Mutating a minibinder against a bacterial lactoylglutathione lyase family enzyme

The binder covered a patch of beta strands and adjoining loops, hydrophobic in the middle with acidic residues around the rim. The target was a bacterial catechol 2,3-dioxygenase-like enzyme of the lactoylglutathione lyase family. All structures and outcomes here were computed, and none has experimental confirmation.

Target sequence: MDMKLEVVILPVGDVDRAKGFYVERLGWRLDADFPIDDGYRIVQVTPPGSECSIIFGEGLTQQEAGTLHGLQLTVTDILKAQEELASRGVEVSGPFRDETGAFHHAGDTRRVPGVHPERASYGTFAAFKDLDGNEWFLQEVTERAPGR

Starting binder: GEFRFNFYISADGSPRHYLRIVRNLIGIFPFIADKKGLSGDPDVKAVLKSMVERYDKMLDEYRKHKDKEEYREKFRQTAEQFGEDFANVLRGR

Modelled complex:
């Protein structure tokens, strides 16, 4: 049975400020902005090439703004992606790799500055936060493992 | 509220893109109705049921037709109409 992640609800503070970050600064596609009433608003934004979207707004979650961590995007050229994000005013941590060559999620422990020495697929990461503190990782994927 | 009927939906989305918007709305609107204590309201229930039925028809059209692009504007308008229908049924509640 296939299970595909369709939507992630992202906890934000000021909805217009978050919309500006994802749409204007990151250049992600604004799909819809539906202000249903005074207590509820739905904004859907989709990262380029993704079939999963983020949704944020008013009344959609009880999570405190900026508390979502561990979201991960893939890119084919992480140095170019960082340069592009930086040119748009996004502060990007990295590039970095894991000391052991494994994927690393626990804060910044065991992060080694720099790209993977051989630029191996899956081996290089970067990170950025939105204006509320929600955290995104970038992972460089140049070749997909069979079946992925 | 000043933004209640100023709905935005992308003008250059693909037919698949609009299907995904509609699918997401039919998942979120019942949550909003529940938070407002309106899950049992017969008019709200009827609107939500109609949205599911219209989505099922959209999905069937999308799957059956080779030229998906032919349906792009119809799907975009349906997604916009879902927002309007839901906001309208909530009006005064």
């Amino acid at each position: 049975m296939d299970m595909k992640l369709e939507v992630v609800i992202l906890p934000v503070g000021d909805v217009d400020r978050a919309k500006g970050f994802y749409v204007e600064r990151l250049g992600w596609r604004l799909d819809a902005d539906f202000p249903i009433d005074d207590g509820y608003r739905i904004v859907q934004v989709t990262p380029p090439g993704s079939e999963c979207s983020i949704i944020f707004g008013e009344g959609l979650t009880q999570q405190e703004a900026g508390t979502l961590h561990g979201l991960q995007l893939t890119v084919t050229d992480i140095l170019k992606a960082q340069e592009e994000l930086a040119s748009r005013g996004v502060e990007v941590s990295g590039p970095f790799r894991d000391e052991t060559g494994a994927f690393h999620h626990a804060g910044d422990t065991r992060r080694v500055p720099g790209v993977h020495p051989e630029r191996a697929s899956y081996g290089t990461f970067a990170a950025f936060k939105d204006l509320d503190g929600n955290e995104w990782f970038l992972q460089e994927v140049t070749e997909r493992a069979p079946g992925r | 509220g000043e933004f209640r009927f100023n709905f935005y939906i992308s003008a250059d989305g693909s037919p698949r893109h609009y299907l995904r918007i509609v699918r997401n709305l039919i998942g979120i609107f019942p949550f909003i109705a529940d938070k407002k204590g309106l899950s049992g309201d017969p008019d709200v229930k009827a609107v939500l049921k109609s949205m599911v039925e219209r989505y099922d028809k959209m999905l069937d059209e999308y799957r059956k037709h080779k030229d998906k692009e032919e349906y792009r504007e119809k799907f975009r308008q349906t997604a916009e109409q879902f927002g309007e229908d839901f906001a309208n049924v909530l009006r005064g509640r």

The 93-residue binder laid an N-terminal loop along one target strand and its first helix across the sheet, with the third helix at the margin. Each design was made by mutating the current lead, initially this starting binder, and was compared with it.

The first design combined R20N and L25M in the first helix. Arg20 had formed a salt bridge with target Glu6 and hydrogen bonds to Glu51 and Ser53, while Leu25 rested on target Phe34 and Ile42. The predicted effect on binding was negative. The variant could not be placed reliably. Asparagine lacks arginine's reach and charge, and methionine is more flexible than leucine, so either could have contributed.

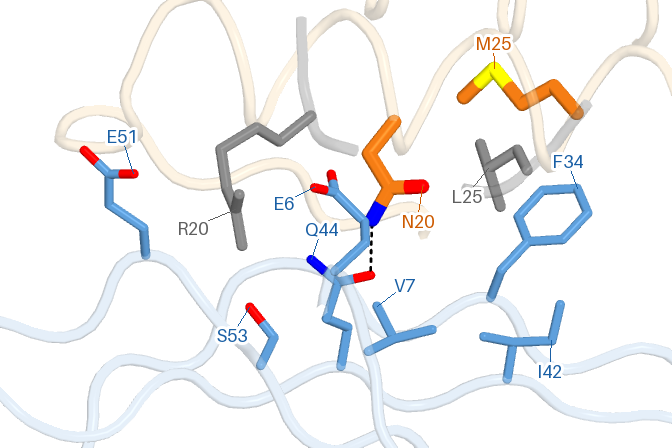
R20N and L25M near target Glu6, Phe34, Ile42 and Glu51, with old side chains gray, new ones orange and target residues blue. Here and below, any dashes link polar atoms that lie close in one sampled model; some don't hold up in repeat predictions, and the text doesn't count them.

Next came I21P and F31W, in the same helix. Ile21 had leaned on target Asp31, and Phe31 on target Leu60. For this variant, the predicted affinity declined. Its position on the target was uncertain. Proline breaks a helix's backbone hydrogen bonding, making it the natural suspect, though the bulkier tryptophan was not tested separately.

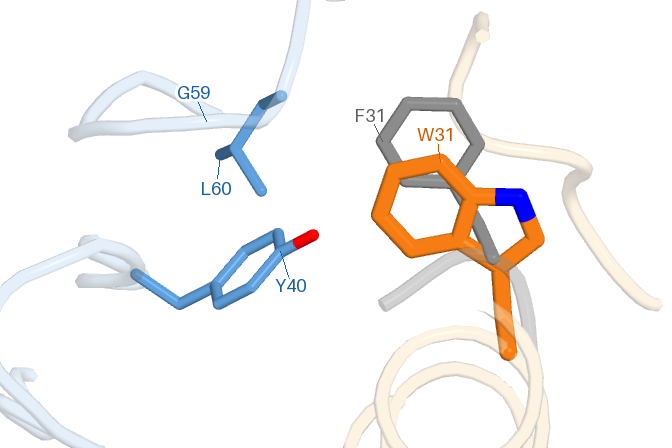
F31W beside target Tyr40, Gly59 and Leu60.

L90F changed a third-helix leucine that only grazed target Ile36 and Asp37. The current lead remained the better predicted binder. No dependable pose emerged, and such slight contacts explain little, although an aromatic ring may have been too large here.

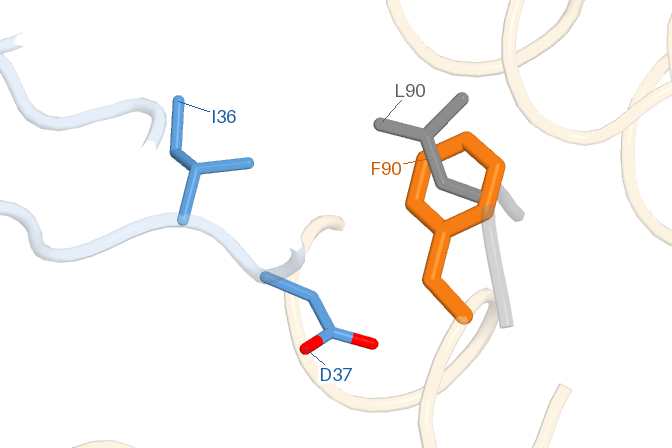
L90F beside target Ile36 and Asp37.

N24S and K36Y replaced two polar residues of the first helix. Asn24 had hydrogen-bonded to target Gln44 and touched Ile55, while Lys36 paired with target Asp37 and lay against Tyr40. Predicted binding worsened sharply. The binder found no convincing placement. Serine may be too short to reach the glutamine, and tyrosine cannot form the lysine's salt bridge.

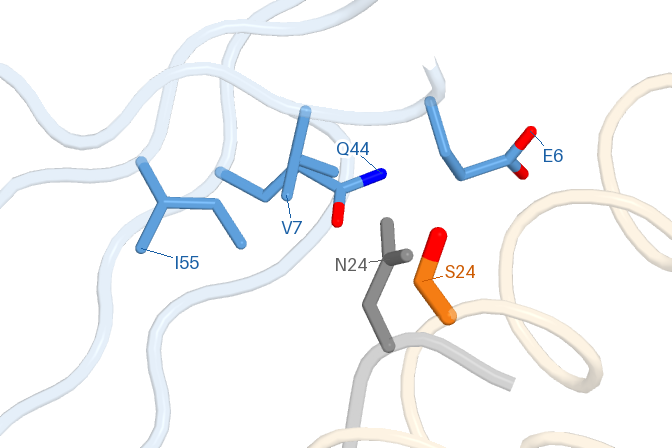
N24S among target Glu6, Val7, Gln44 and Ile55.

D12E was paired with I32V. Asp12, in the loop, had brushed target Arg29, and Ile32, in the first helix, sat against target Tyr40. Owing to this pair, the modelled complex weakened greatly. Its geometry was unreliable. The smaller valine may have left a gap beside the tyrosine, but the longer glutamate could also have mattered.

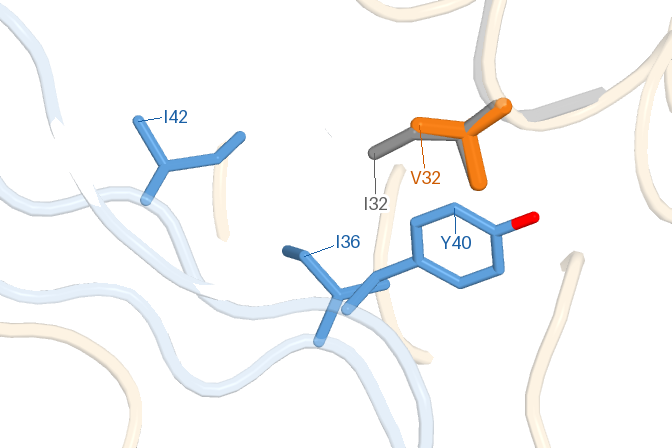
I32V near target Ile36, Tyr40 and Ile42, with the variant laid onto the earlier design's pose.

F86H altered the third helix where Phe86 met target Ile36. With the histidine in place, predicted binding fell. The docking was ambiguous, but this lone mutation suggests that a polar ring is a poor substitute next to a hydrophobic isoleucine.

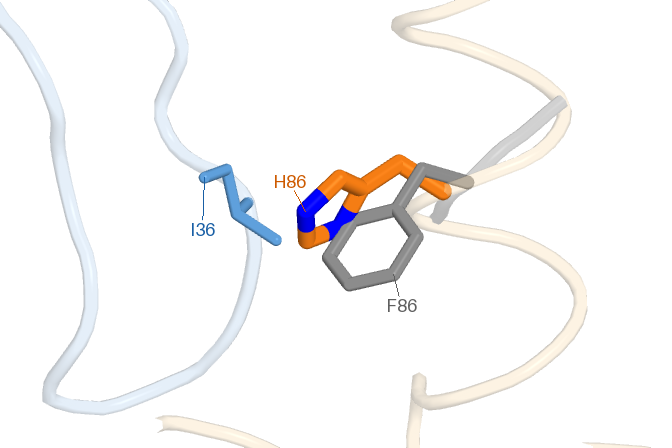
F86H beside target Ile36.

F3W and A87L enlarged two peripheral residues. Phe3, in the loop, had no persistent target contact, and Ala87, in the third helix, just reached target Ile36. The computed effect on binding was strongly negative. There was no trustworthy pose, and the old contacts do not account for so large a loss.

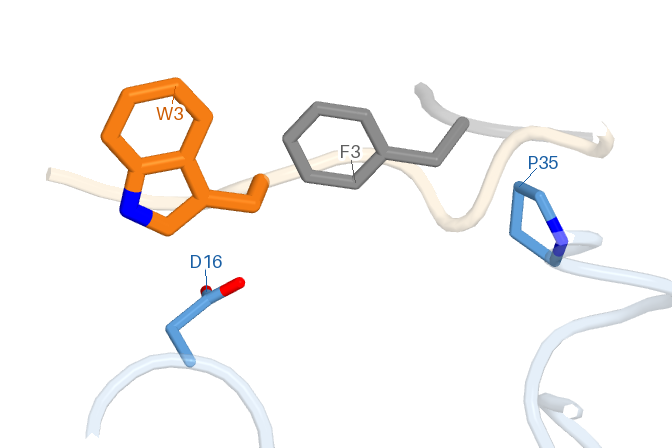
F3W with target Asp16 and Pro35, the variant laid onto the earlier design's pose.

Another design joined N6E to N24L. Asn6, in the loop, had skimmed target Asp33 and Pro35, and Asn24 supplied the hydrogen bond to target Gln44. The predicted affinity dropped. The binding mode was unresolved. Leucine cannot make that bond, so, like serine, it may have suited the site poorly, while the glutamate may have been repelled by target Asp33.

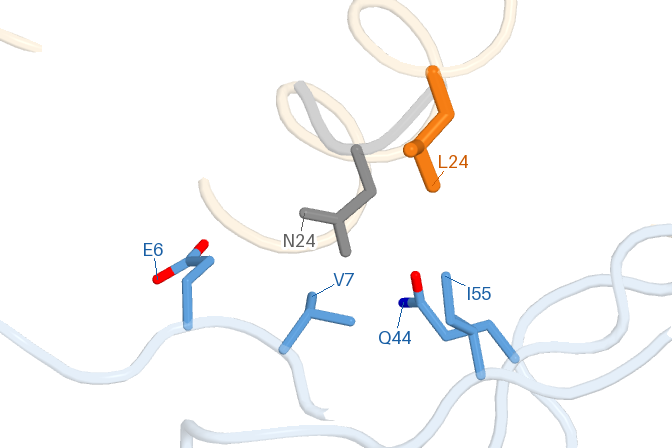
N24L among target Glu6, Val7, Gln44 and Ile55.

I9V came together with A87E. Ile9, in the loop, had rested against target Phe34, and Ala87 lay at the fringe of target Ile36. The current lead was predicted to be much the better binder. The variant had no well-defined position. Valine may have covered the phenylalanine less well, and glutamate, like leucine before it, may have crowded the alanine's site.

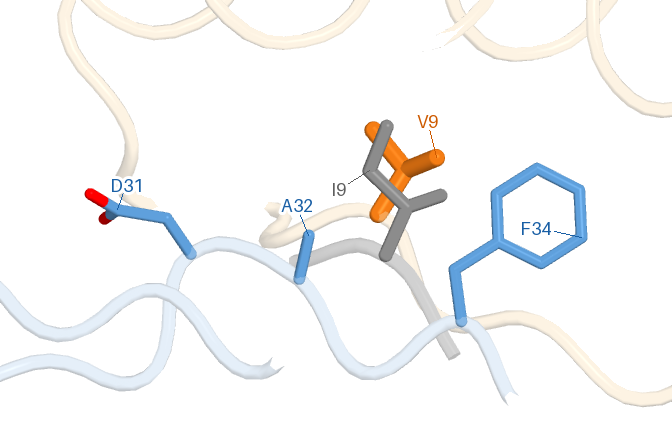
I9V beside target Asp31, Ala32 and Phe34.

K35R exchanged one basic residue for another in the first helix, where Lys35 lay against target Tyr40. Predicted binding improved, and this design became the current lead. Arg35 kept the tyrosine contact, and the binder's Ile32 now also reached target Ile42. The flat guanidinium group may sit better against an aromatic ring, helping this end of the helix settle.

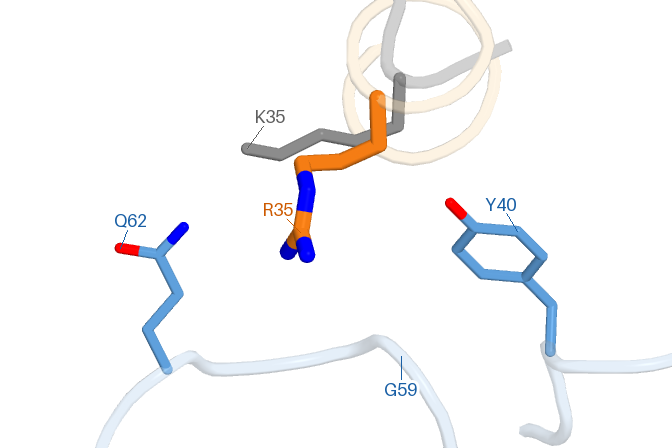
K35R near target Tyr40, Gly59 and Gln62.

On that background, I9V was combined with F29W. Ile9 now only brushed target Asp31, Ala32 and Phe34, while Phe29, in the first helix, pressed against target Ile36 and Ile42. With these mutations, the modelled complex weakened markedly. No credible pose was found. Tryptophan may have overfilled the space by the isoleucines, although I9V had now appeared in two large losses.

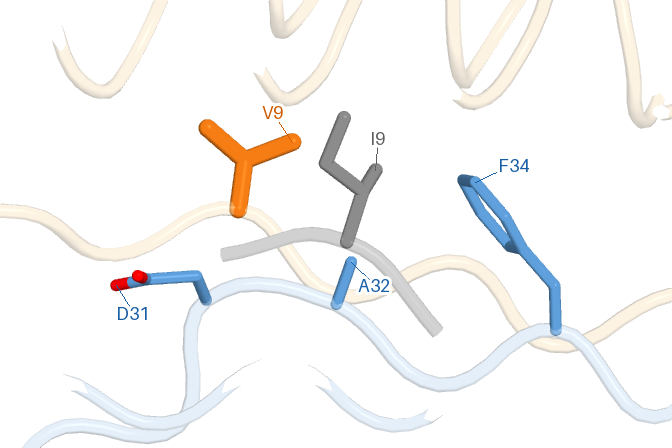
I9V near target Asp31, Ala32 and Phe34.

D56E lengthened an aspartate in the second helix that had no lasting contact with the target. With the glutamate in place, predicted binding fell steeply. The new residue made no lasting contact either, so the interface offers no explanation.

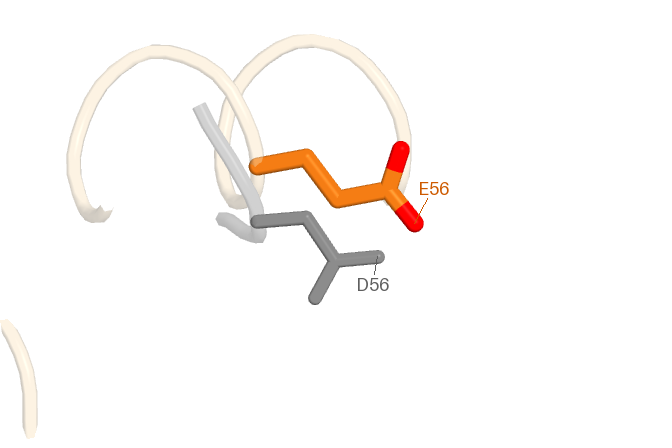
D56E, with no target residue close enough to be drawn.

S10N and I21L approached the same target strand from the loop and the first helix. Ser10 had shared a backbone hydrogen bond with target Asp31, which Ile21 also touched. The predicted effect on binding was positive, and both mutations were carried forward. Asn10 kept the backbone bond, lay against Asp31 and added a hydrogen bond to the backbone of target Leu30, while Leu21 met target Ala32.

Elsewhere, the binder's Arg91 gained hydrogen bonds to the backbone of target Pro35 and Ile36, and its Phe86 reached target Ile42. A few contacts went, including that of binder Phe29 with target Ile36. Leucine suits both a helix and a nonpolar neighbour, and the binder seems to have reseated, but neither mutation can be credited alone.

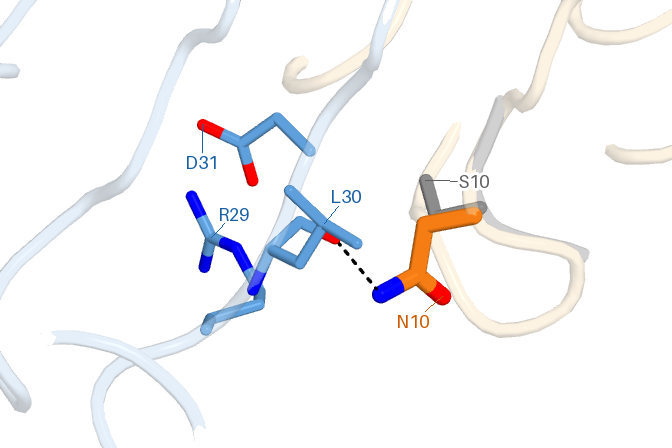
S10N beside target Arg29, Leu30 and Asp31.

R20N was then paired with I32L. Arg20 still engaged target Glu6 and Glu51, and Ile32 touched target Tyr40, Ile42 and Leu60. The predicted affinity declined sharply. Leu32 kept the same partners, but Asn20 only grazed Glu6, and the binder's Arg35 left target Tyr40 for the backbone of Gly59. The lost salt bridge is the likeliest cause and fits the earlier R20N result, though leucine's different shape may have displaced Arg35.

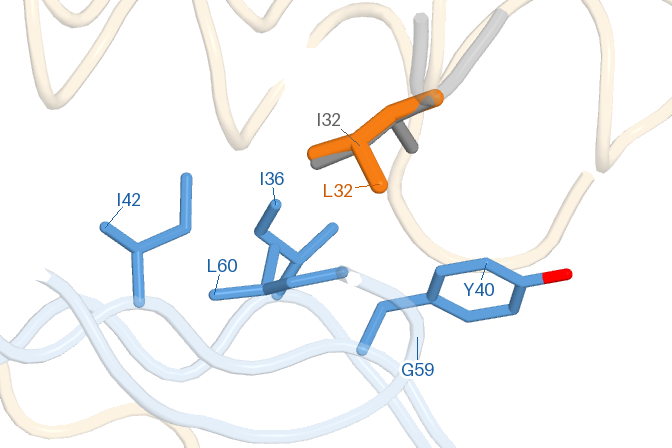
I32L among target Ile36, Tyr40, Ile42, Gly59 and Leu60.

F5M and R16T followed. Phe5, in the loop, had by now come to lie on target Pro35, Ile36 and Asp37, and Arg16, in the first helix, formed a salt bridge with target Glu51. The current lead stayed ahead as a predicted binder. Neither new residue held on to the target, and the binder's Arg20 and Arg91 each lost a hydrogen bond to the target backbone. Giving up an aromatic contact and a charge pair probably loosened both regions.

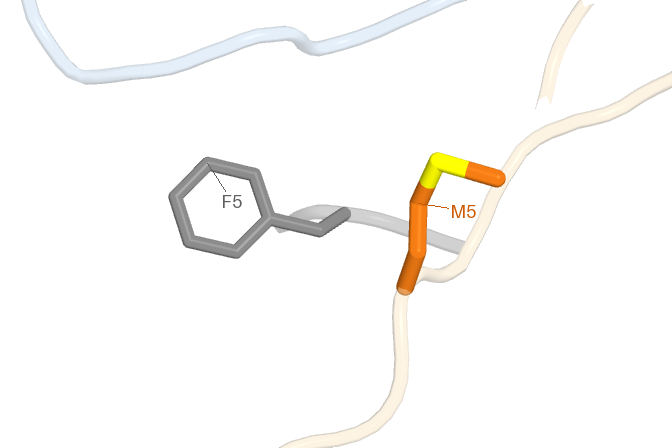
F5M, with the old binder laid onto the new pose and no target residue close enough to be drawn.

R4A truncated a loop arginine that formed a salt bridge with target Asp38. Predicted binding held about level, and the current lead was kept. Ala4 made no regular contact, so the bridge was apparently dispensable, perhaps because it was exposed to water.

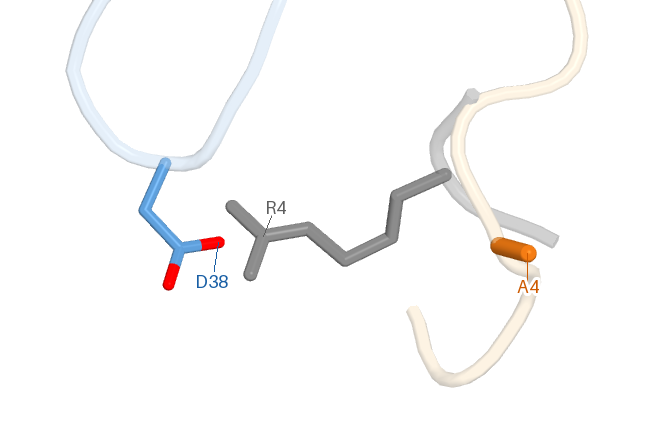
R4A near target Asp38.

H17E and L90I changed the first and third helices. His17 had been lying against target Arg29 and hydrogen-bonding to it, while Leu90 lightly touched target Ile36 and Asp37. With this pair, the modelled complex strengthened, giving a new current lead. Glu17 formed a salt bridge with Arg29, and Ile90 remained marginal. The binder's Phe29 and Arg91 gained contacts with target Ile42 and Asp37, respectively, while its Asn10 lost the bond to target Leu30 and its Arg23 a salt bridge with target Glu6. Charge complementarity at position 17 is the plausible reason, though it was not isolated.

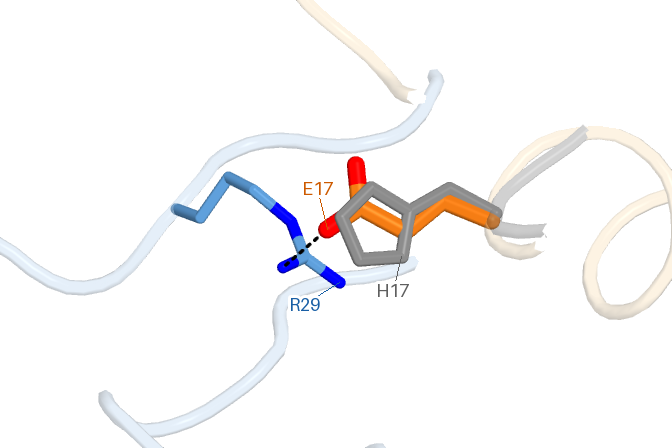
H17E beside target Arg29.

Y8D was combined with I32V. Tyr8, in the loop, had covered target Leu30 and Ala32 and shared a backbone hydrogen bond with Asp33, while Ile32 met target Tyr40, Ile42 and Leu60. With both in place, predicted binding fell a long way. The pose became indeterminate. Aspartate probably traded hydrophobic cover for repulsion from an acidic strand, and valine again reduced the bulk at position 32.

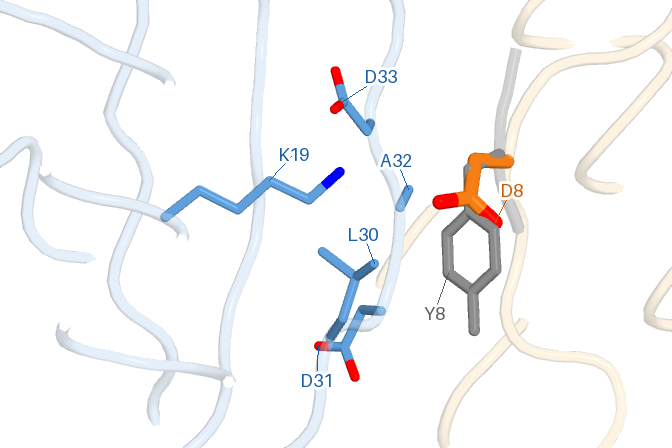
Y8D near target Leu30, Asp31, Ala32 and Asp33.

The best design overall carried S10N, H17E, I21L, K35R and L90I. It was predicted to bind far better than the starting binder, with a confidently modelled interface.

Final binder: GEFRFNFYINADGSPREYLRLVRNLIGIFPFIADRKGLSGDPDVKAVLKSMVERYDKMLDEYRKHKDKEEYREKFRQTAEQFGEDFANVIRGR

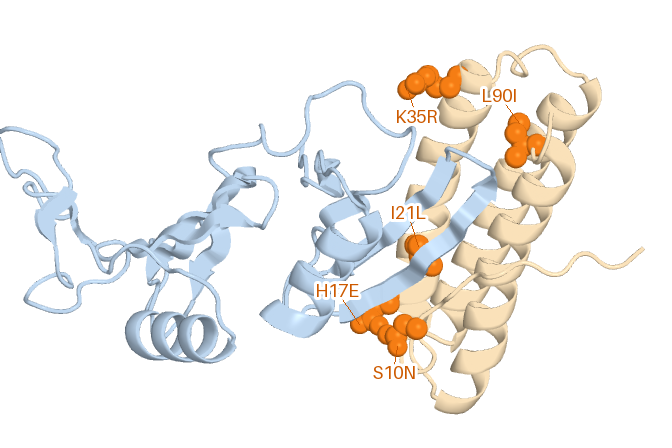
The whole final complex, with the target pale blue, the binder pale orange and side chains that differ from the start as orange spheres.

The predictions favor a binder whose loop pairs with the backbone of target Asp31 and Asp33 through positions 10 and 8, with hydrophobic residues at 7, 8 and 9 covering target Leu30, Ala32, Phe34 and Pro35. On the sheet they favor nonpolar side chains of the right size: leucine at binder positions 21 and 25, isoleucine at 28 and 32, and phenylalanine at 29, 31 and 86, together covering target Ala32, Phe34, Ile36, Tyr40, Ile42, Ile55 and Leu60. Among the polar positions, they favor binder Arg16 and Arg20 facing target Glu51 and Glu6, Glu17 facing Arg29, Asn24 facing Gln44, Arg35 on Tyr40, and Lys36 and Arg91 by Asp37.

They disfavor shortening binder Ile9, Arg20 or Ile32, enlarging Phe29 or Ala87, an aromatic ring at 90, a polar ring at 86, acids in the loop beside target Asp33 and proline in the first helix. Most of these were tested only in pairs, so the individual preferences remain inferences, and D56E showed that even a conservative mutation away from the interface could cost much predicted binding.